# Antibody variants against an Aliarcobacter M48 family metallopeptidase

Target, an M48 family metallopeptidase from Aliarcobacter: MVKLKDLDKFYKEEIQKIIPSLVEKYSNLMQLYPTKISYRKNRRTWGSCNFKNELNFNILLAKYPIFIIEYIVIHELAHIKHKNHSKDFYFLVEKFSPNYKKIEKFFKTLL

Starting antibody Fv, with its heavy and light chains each numbered sequentially: VH: QVQLVQSGAEVKKPGASVKVSCKAFGYNFLKYFIHWVRQAPGQGLEWVGWIFTINDLKNYAQKFQGRVTMTRDTSISTAYMELSRLRSDDTAVYYCARLDRRINALDIWGQGTMVTVSS VL: DIQMTQSPSSVSASVGDRVTIACRASESIVFKLNWYQQRPGKAPQLLIYAASNLHSGVPSRFSGSGSGTDFTLTINSLQPEDFATYYCQQSNGYHWTFGGGTKLEIK

Co-folded model of the target and the binder:
């Protein structure tokens, strides 16, 4: 039996099962490797990458289809190589998520 | 045993609505999206849309926007698809199927529900 | 939406043959392609996900390959139970689409 009122616990458990395999897959494809992965509920961001290449992912991502979660993973992994939103950053993102602009537009319709 | 069991065949007149049910057994209904796919007689598979059972998020194929409504009742582990303003070319078998996000594929399918629209 | 084109639309083959079915996407879907088998009068069943991974219980005579826009399903040593229609389906976009299907007829 699943309790609907404990949604944050459910989202945290689900995202902890989903993110590691996506990070492993895309780290290897992109040849970019994070030093640490952590999770938290966040009001403002879906993910982050700091200068130590530690990735953080918002547990609320578990609300959404896998292609959205996947895009966020690729986005944060790309920050290992490009620490700002430069032309080179988006060229890297687009290489592994060719439809990222359409994905961002669709994501906004679900918010 | 994991399975999806759908409601029985329907015969409808043009202009009517139909509501097909899809009951889940043997797994946590809230962990999975339910997709709906239809197949007109002698034709291929056509994607209708999906619903995420835990939070009621939905996405419909453009062709069905404004005519299809997907819902679910989490207390009885059942998803529904309602199609309104039926016309003869809506005659098809309607399938529900479970999406596993980890493989991103439809791994369990219902048996299908034949909906016949005729005057 | 991403268009999926399958070829051929039908193929006749004998038991023991090797059959290859092609699927082309209208834009890159990287590796996000699934294959389904539908036997006459039955619901579809998942064969392959993410271009090349066999679903649990699928015989090893089935294999998938490809990336980007061009994908193939191969059946080695065709068996009588493989008489079915095969569908590819892209899972890259926010709207999913199926190929038109390939009907495999056993001679």
């Amino acid at each position: 039996m699943v309790k609907l009122k404990d949604l944050d616990k459910f989202y945290k458990e689900e995202i902890q099962k989903i993110i590691p395999s996506l990070v492993e897959k895309y780290s290897n494809l992109m040849q970019l490797y994070p030093t640490k992965i952590s999770y938290r509920k966040n009001r403002r961001t879906w993910g982050s990458c700091n200068f130590k290449n530690e990735l953080n992912f918002n547990i609320l991502l578990a609300k959404y289809p896998i292609f959205i979660i996947e895009y966020i993973v690729i986005h944060e992994l790309a920050h290992i190589k490009h620490k700002n939103h430069s032309k080179d950053f988006y060229f890297l993102v687009e290489k592994f998520s060719p439809n990222y602009k359409k994905i961002e537009k669709f994501f906004k319709t679900l918010l | 045993q994991v399975q999806l069991v759908q409601s029985g065949a329907e015969v409808k007149k043009p202009g009517a609505s139909v509501k097909v049910s899809c009951k889940a057994f043997g797994y946590n209904f809230l962990k999975y999206f339910i997709h709906w796919v239809r197949q007109a007689p002698g034709q291929g598979l056509e994607w209708v849309g999906w619903i995420f059972t835990i939070n009621d998020l939905k996405n419909y194929a453009q062709k069905f926007q404004g005519r299809v409504t997907m819902t679910r009742d989490t207390s009885i582990s059942t998803a529904y698809m309602e199609l309104s303003r039926l016309r003869s070319d809506d005659t098809a078998v309607y399938y529900c199927a479970r999406l596993d996000r980890r493989i991103n594929a439809l791994d369990i399918w219902g048996q299908g529900t034949m909906v016949t629209v005729s005057s | 939406d991403i268009q999926m084109t399958q070829s051929p639309s039908s193929v006749s083959a004998s038991v023991g043959d090797r059959v290859t079915i092609a699927c082309r996407a209208s834009e890159s879907i990287v590796f996000k392609l699934n294959w389904y088998q539908q036997r006459p009068g039955k619901a579809p069943q998942l064969l392959i996900y993410a271009a090349s991974n066999l679903h649990s219980g699928v015989p090893s005579r089935f294999s998938g390959s490809g990336s980007g826009t061009d994908f193939t399903l191969t059946i080695n040593s065709l068996q009588p139970e493989d008489f079915a229609t095969y569908y590819c389906q892209q899972s890259n976009g926010y709207h999913w689409t199926f190929g038109g299907g390939t009907k495999l007829e056993i001679k």

All structures and binding outcomes here were predicted from modeled complexes rather than measured.

## Round 1: heavy Asn28→Met, heavy Asn55→Gln and light Glu27→Asn

The predicted interaction with the target suffered greatly under heavy Asn28→Met, heavy Asn55→Gln and light Glu27→Asn. Heavy Asn55 had hydrogen-bonded to the backbone of target Lys63, and light Glu27 to target Asn99, while heavy Asn28 only grazed target Val2. Changing side-chain length may have disrupted those bonds, but the variant could not be placed reliably and no single substitution could be blamed. The starting design was kept.

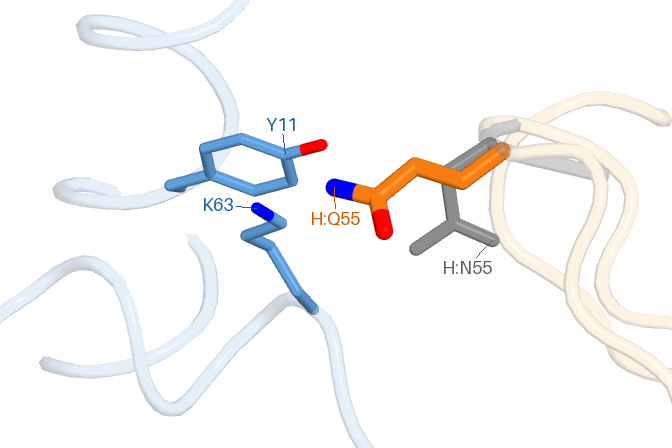
Heavy Asn55→Gln overlaid on the earlier pose near target Tyr11 and Lys63, with the old side chain gray, the new one orange and target residues blue. Each close-up shows one of several predicted models, with close polar atoms joined by dashes; the discussion ignores those that don't recur across predictions.

## Round 2: light Lys32→Arg

After light Lys32→Arg, the computed affinity was far lower, and the substitution was dropped. The lysine had formed a salt bridge with target Glu70. Arginine kept the charge, so its bulkier tip may have fitted poorly in this version of the antibody, although no dependable complex emerged to confirm that.

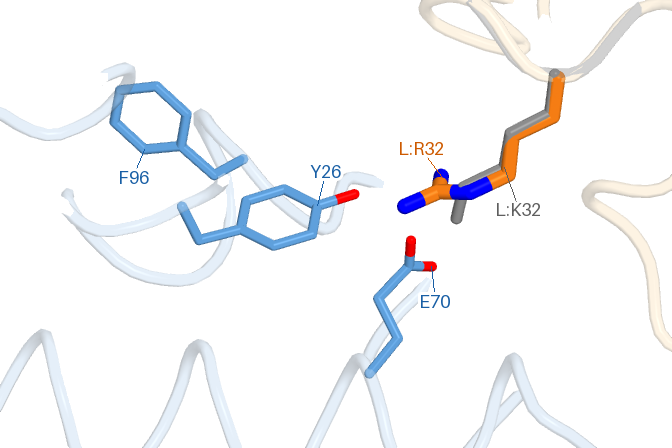
Light Lys32→Arg overlaid on the earlier pose, with target Tyr26, Glu70 and Phe96.

## Round 3: heavy Arg101→Ile, light Glu27→Thr and light Tyr94→Leu

With heavy Arg101→Ile, light Glu27→Thr and light Tyr94→Leu, predicted affinity diminished sharply versus the starting design, which stayed in place. Heavy Arg101 had hydrogen-bonded to the backbone of target Ala62 and Tyr64 and rested against target Ile66. An isoleucine side chain cannot make such bonds. However, the partners of target Asn99, Phe67 and Phe106 changed too, and the binding mode was uncertain, so the cause remained open.

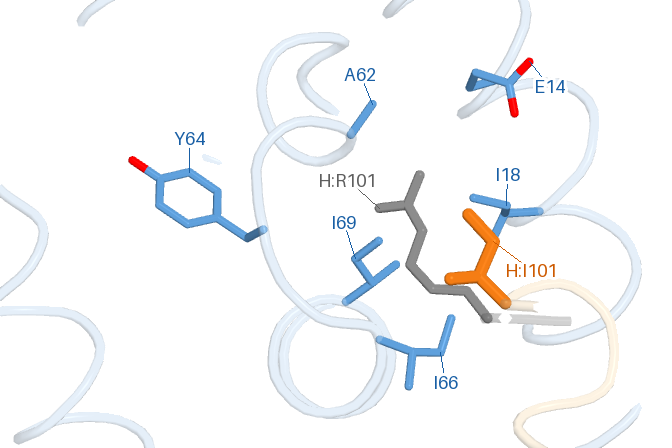
Heavy Arg101→Ile with target Ala62, Tyr64, Ile66 and their neighbors.

## Round 4: light Tyr94→Asp

When the binder took on light Tyr94→Asp, its modeled engagement with the target was enhanced. This CDR-L3 position still touched target Phe67 and Phe106, so those contacts did not require an aromatic ring. The new carboxylate also formed a salt bridge with target Lys102, which may have outweighed the loss of the hydrogen bond between light Glu27 and target Asn99. The variant became the best design so far.

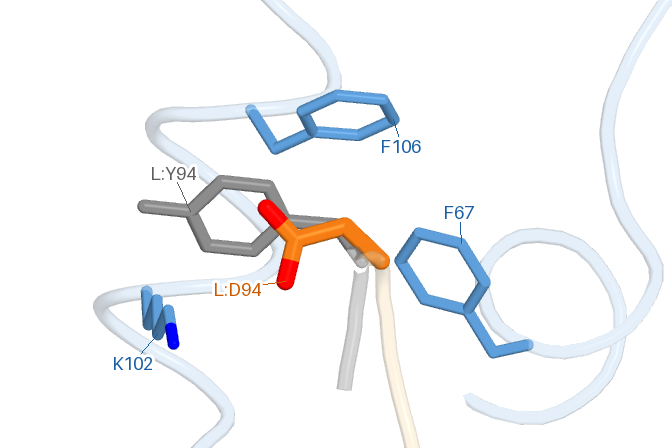
Light Tyr94→Asp with target Phe67, Lys102 and Phe106.

## Round 5: heavy Phe52→Tyr

Heavy Phe52→Tyr was predicted to be highly detrimental relative to the best design so far and was discarded. The CDR-H2 phenylalanine had lain against target Lys63. Tyrosine added only a hydroxyl, which perhaps lacked room or a hydrogen-bonding partner, but the modeled complex was too uncertain to tell.

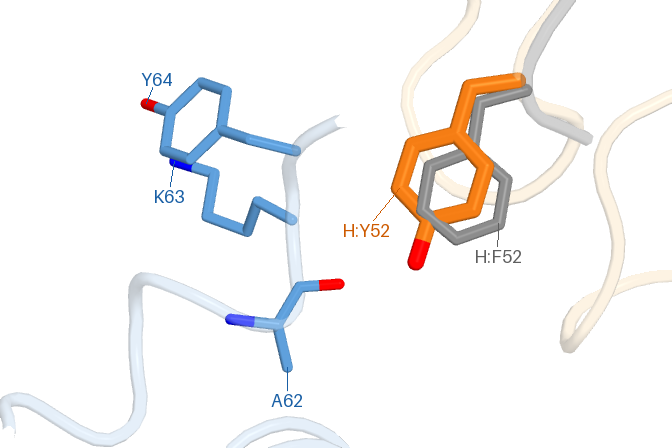
Heavy Phe52→Tyr overlaid on the earlier pose, with target Ala62, Lys63 and Tyr64.

## Round 6: light Lys32→Leu

Light Lys32→Leu was evaluated next, and the result was a far looser predicted binder than the best design so far. No trustworthy placement was found. Leucine could not replace the salt bridge to target Glu70 and plausibly left that carboxylate facing a nonpolar group. The lysine stayed.

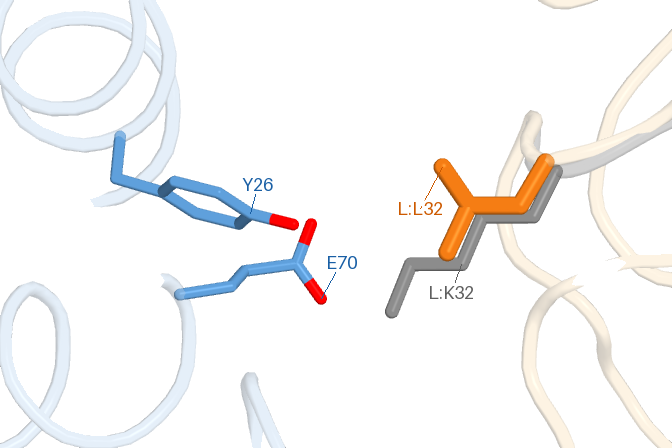
Light Lys32→Leu overlaid on the earlier pose, with target Tyr26 and Glu70.

## Round 7: heavy Arg101→Phe

The modeled interaction between the target and the heavy Arg101→Phe variant suffered severely, and arginine was retained. The variant had no well-defined binding mode. A phenyl ring might still have covered target Ile66, but it could not donate hydrogen bonds to the backbone of target Ala62 and Tyr64. This lone substitution suggested that nonpolar bulk was not enough at this CDR-H3 position.

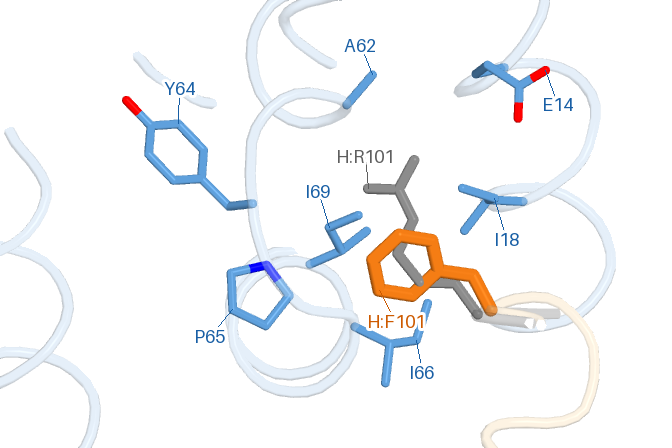
Heavy Arg101→Phe overlaid on the earlier pose, near target Ala62, Tyr64 and Ile66.

## Round 8: heavy Leu57→Val, heavy Arg101→Gln and light Lys32→Ser

After heavy Leu57→Val, heavy Arg101→Gln and light Lys32→Ser, the expected affinity was much lower, and none was kept. Heavy Leu57 had contacted target Tyr64 and Leu110, which a shorter valine might not reach. The other substitutions removed the arginine that bonded to the target backbone and the charge that paired with target Glu70. Any of these could have contributed, and the new contacts could not be modeled reliably.

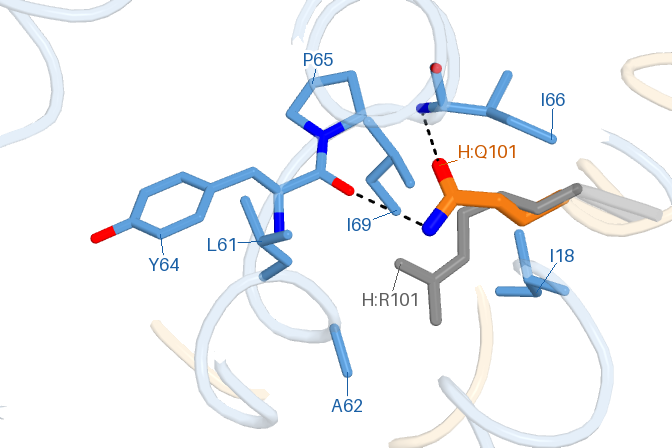
Heavy Arg101→Gln with target Ala62, Tyr64, Ile66 and surrounding residues.

## Round 9: light Asp94→Pro

With light Asp94→Pro, predicted affinity improved over the best design so far. Proline kept the contacts with target Phe67 and Phe106 but gave up the salt bridge to target Lys102. Light Glu27 took over that pairing, and light Val30 came to rest on target Pro98. A compact, nonpolar ring probably suited the aromatic patch and may also have stiffened the loop. Proline was carried forward.

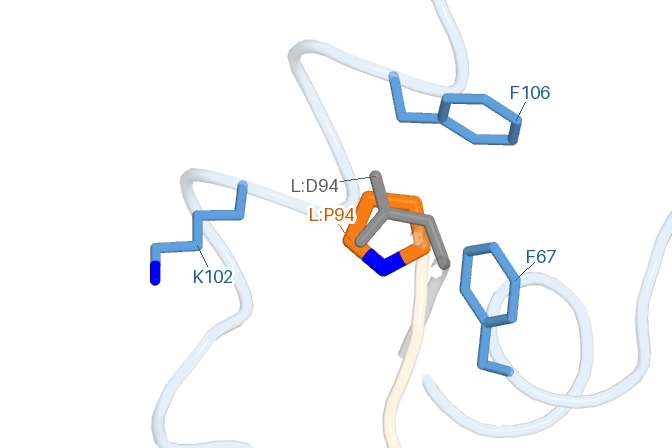
Light Asp94→Pro with target Phe67, Lys102 and Phe106.

## Round 10: heavy Asn55→Phe, heavy Asn59→Ser and heavy Arg102→Lys

When the heavy chain took on Asn55→Phe, Asn59→Ser and Arg102→Lys, predicted engagement was impaired, and the set was dropped. Heavy Phe55 lay against target Phe10, Tyr11 and Lys63 but lacked the asparagine's bond to the target backbone. Heavy Ser59 still met target Phe106, and heavy position 102 remained marginal.

Elsewhere, heavy Arg101 gained a salt bridge with target Glu14, and light Asn92 a hydrogen bond to target Asn99. Heavy Lys31 and Ile54 lost their packing against target Glu14 and Leu7, respectively. The losses apparently outweighed the gains, though no substitution could be singled out.

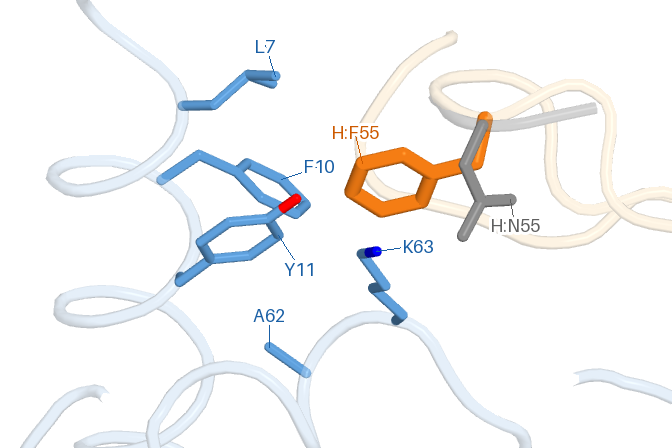
Heavy Asn55→Phe with target Leu7, Phe10, Tyr11, Ala62 and Lys63.

## Round 11: heavy Asn59→Phe

Heavy Asn59→Phe was predicted to be roughly neutral for binding relative to the best design so far. Both side chains touched target Phe106, and the larger ring found no new partner. The position seemed tolerant, and asparagine was kept.

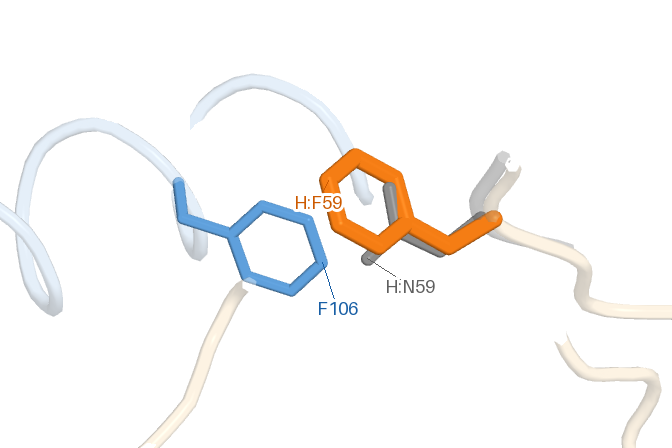
Heavy Asn59→Phe beside target Phe106.

## Round 12: heavy Thr53→Pro, light Lys32→Arg and light Asn92→Ala

Heavy Thr53→Pro, light Lys32→Arg and light Asn92→Ala were evaluated together and gave a tighter predicted binder than the best design so far. Light Arg32 kept the salt bridge with target Glu70 and added hydrogen bonds to target Tyr26 and the backbone of target Phe96. Light Ala92 bonded through its own backbone to target Asn99, which the asparagine had only brushed. Light Ser28 and Val30 gained contacts with target Pro98 and Phe96, respectively. Heavy position 53 made no stable target contact before or after.

All three were carried forward. Light Lys32→Arg alone had fared very poorly in round 2, so its effect appeared to depend on context. Either accompanying substitution, or the light Pro94 acquired since, might have helped to accommodate it.

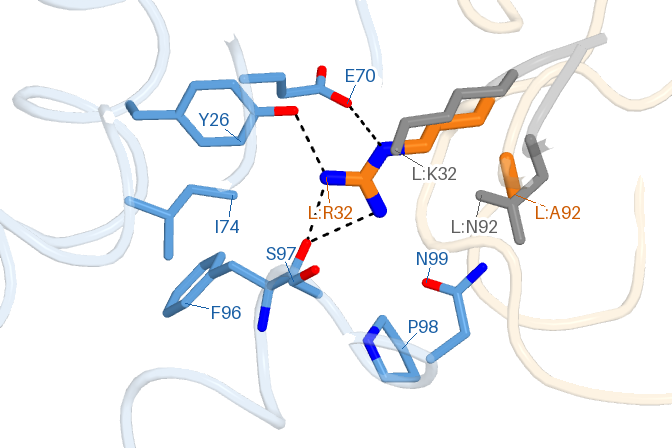
Light Lys32→Arg and light Asn92→Ala near target Tyr26, Glu70, Phe96 and Asn99.

## Round 13: heavy Phe52→Tyr

The predicted interaction suffered greatly when heavy Phe52→Tyr was applied to the updated design. As in round 5, altering the ring beside target Lys63 left no credible bound arrangement. The same result in two backgrounds suggested that the hydroxyl itself was poorly tolerated, and phenylalanine stayed.

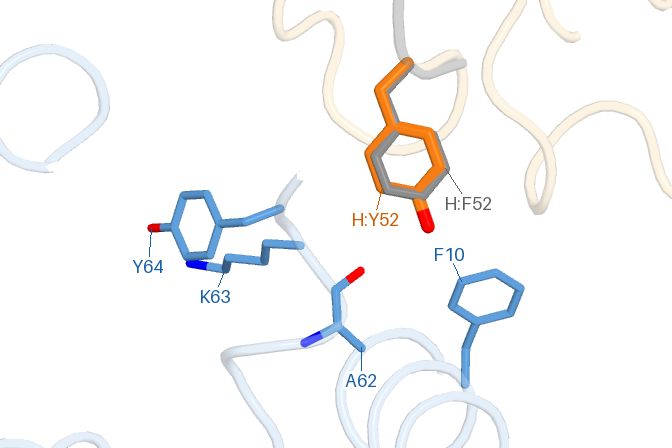
Heavy Phe52→Tyr overlaid on the earlier pose, with target Phe10, Ala62, Lys63 and Tyr64.

## Round 14: light Arg32→Phe

After light Arg32→Phe, the computed affinity was far lower. The ring still touched target Glu70, but the salt bridge disappeared, as did the hydrogen bonds to target Tyr26 and Phe96. Light Val30 also lost contact with target Phe96. Filling the space apparently could not replace the polar network, and arginine was retained.

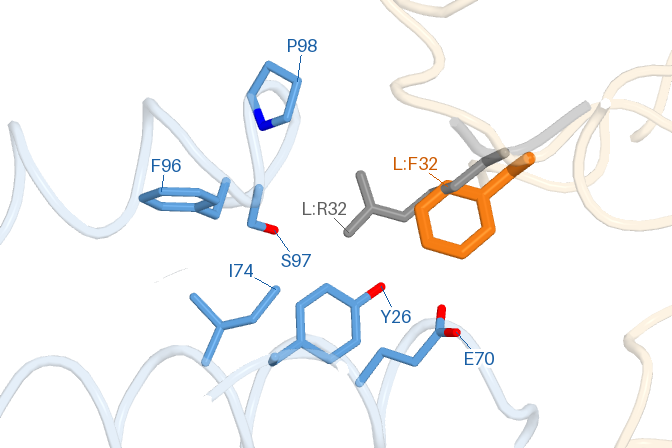
Light Arg32→Phe near target Tyr26, Glu70 and Phe96.

## Round 15: heavy Asn55→Pro, heavy Arg101→Pro and light Val30→Ile

With heavy Asn55→Pro, heavy Arg101→Pro and light Val30→Ile, predicted affinity diminished steeply, and the best design so far stood. The prolines removed side chains that had bonded to the target backbone from Ala62 to Tyr64, and they may have distorted their loops. Light Ile30 added bulk where valine had met target Phe96 and Pro98. The complex was poorly determined, and the effects could not be separated.

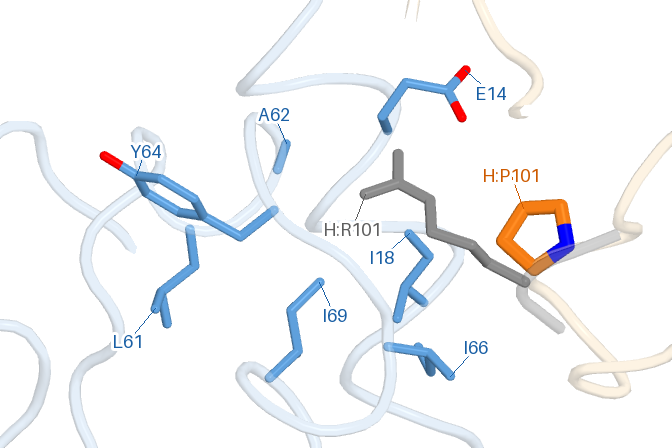
Heavy Arg101→Pro overlaid on the earlier pose, near target Ala62, Tyr64 and Ile66.

## Round 16: heavy Lys31→Arg, heavy Arg101→Leu and light Phe31→Tyr

When the binder took on heavy Lys31→Arg, heavy Arg101→Leu and light Phe31→Tyr, its modeled engagement was strongly impaired, and the set was rejected. Heavy Arg31 kept the salt bridge to target Glu14 and added one to target Glu13, while remaining near the like charge of target Lys17. Light Tyr31 kept its packing and gained hydrogen bonds to target Tyr26 and Glu70.

Heavy Leu101 touched target Ile18 and Ile66 but lost the backbone hydrogen bonds, and heavy Leu57 parted from target Leu110. Round 7 made the loss of heavy Arg101 a plausible cause, although this round did not isolate it.

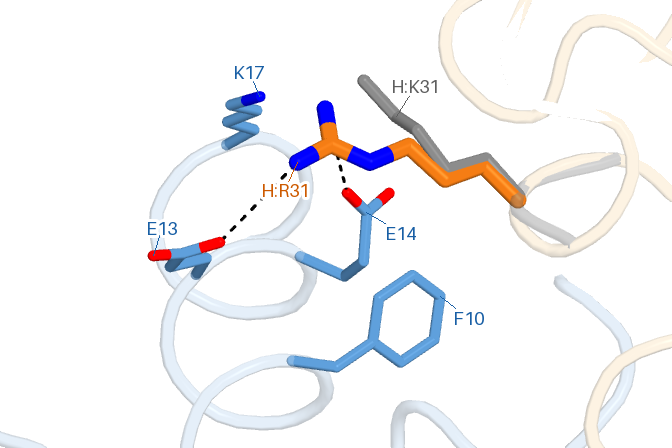
Heavy Lys31→Arg with target Phe10, Glu13, Glu14 and Lys17.

## The final design

The round 12 variant was the best overall, with far better predicted binding than the starting design. It carried heavy Thr53→Pro, light Lys32→Arg, light Asn92→Ala and light Tyr94→Pro.

Final sequence: VH: QVQLVQSGAEVKKPGASVKVSCKAFGYNFLKYFIHWVRQAPGQGLEWVGWIFPINDLKNYAQKFQGRVTMTRDTSISTAYMELSRLRSDDTAVYYCARLDRRINALDIWGQGTMVTVSS VL: DIQMTQSPSSVSASVGDRVTIACRASESIVFRLNWYQQRPGKAPQLLIYAASNLHSGVPSRFSGSGSGTDFTLTINSLQPEDFATYYCQQSAGPHWTFGGGTKLEIK

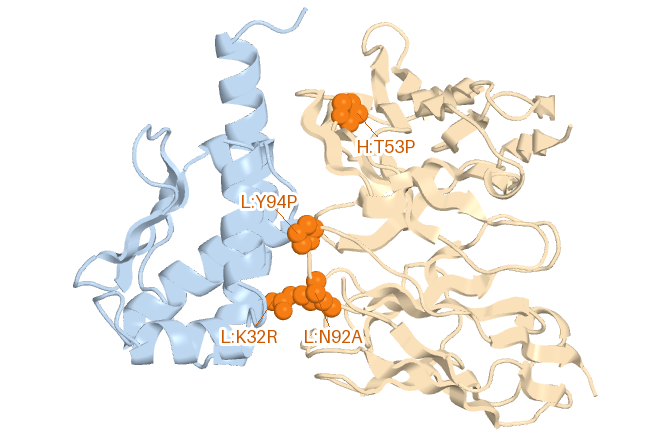
The whole final complex, with the target pale blue, the binder pale orange and the side chains that differ from the start as orange spheres.

## What this target wants from a binder

In the heavy chain, the predictions favored hydrogen-bond donors facing the target backbone from Ala62 to Tyr64. Heavy Arg101 had the strongest support, since every variant lacking it fared far worse. Heavy Asn55 bonded to the same stretch but was never changed alone. Around them, heavy Phe52 lay against target Lys63, heavy Phe33 and Trp50 covered target Pro65, and heavy Ile54 and Leu57 added nonpolar packing.

In the light chain, the predictions favored a positive charge at position 32, opposite target Glu70, with arginine succeeding only alongside other substitutions. Light position 94 did best as a compact proline against target Phe67 and Phe106, with acidic light Glu27 pairing with target Lys102.

The predictions argued against replacing heavy Arg101, putting an uncharged residue at light position 32, or adding a hydroxyl to heavy Phe52. Extra bulk at heavy position 59 brought no evident benefit, and new contacts elsewhere did not rescue variants that gave up the hydrogen bonds to the target backbone.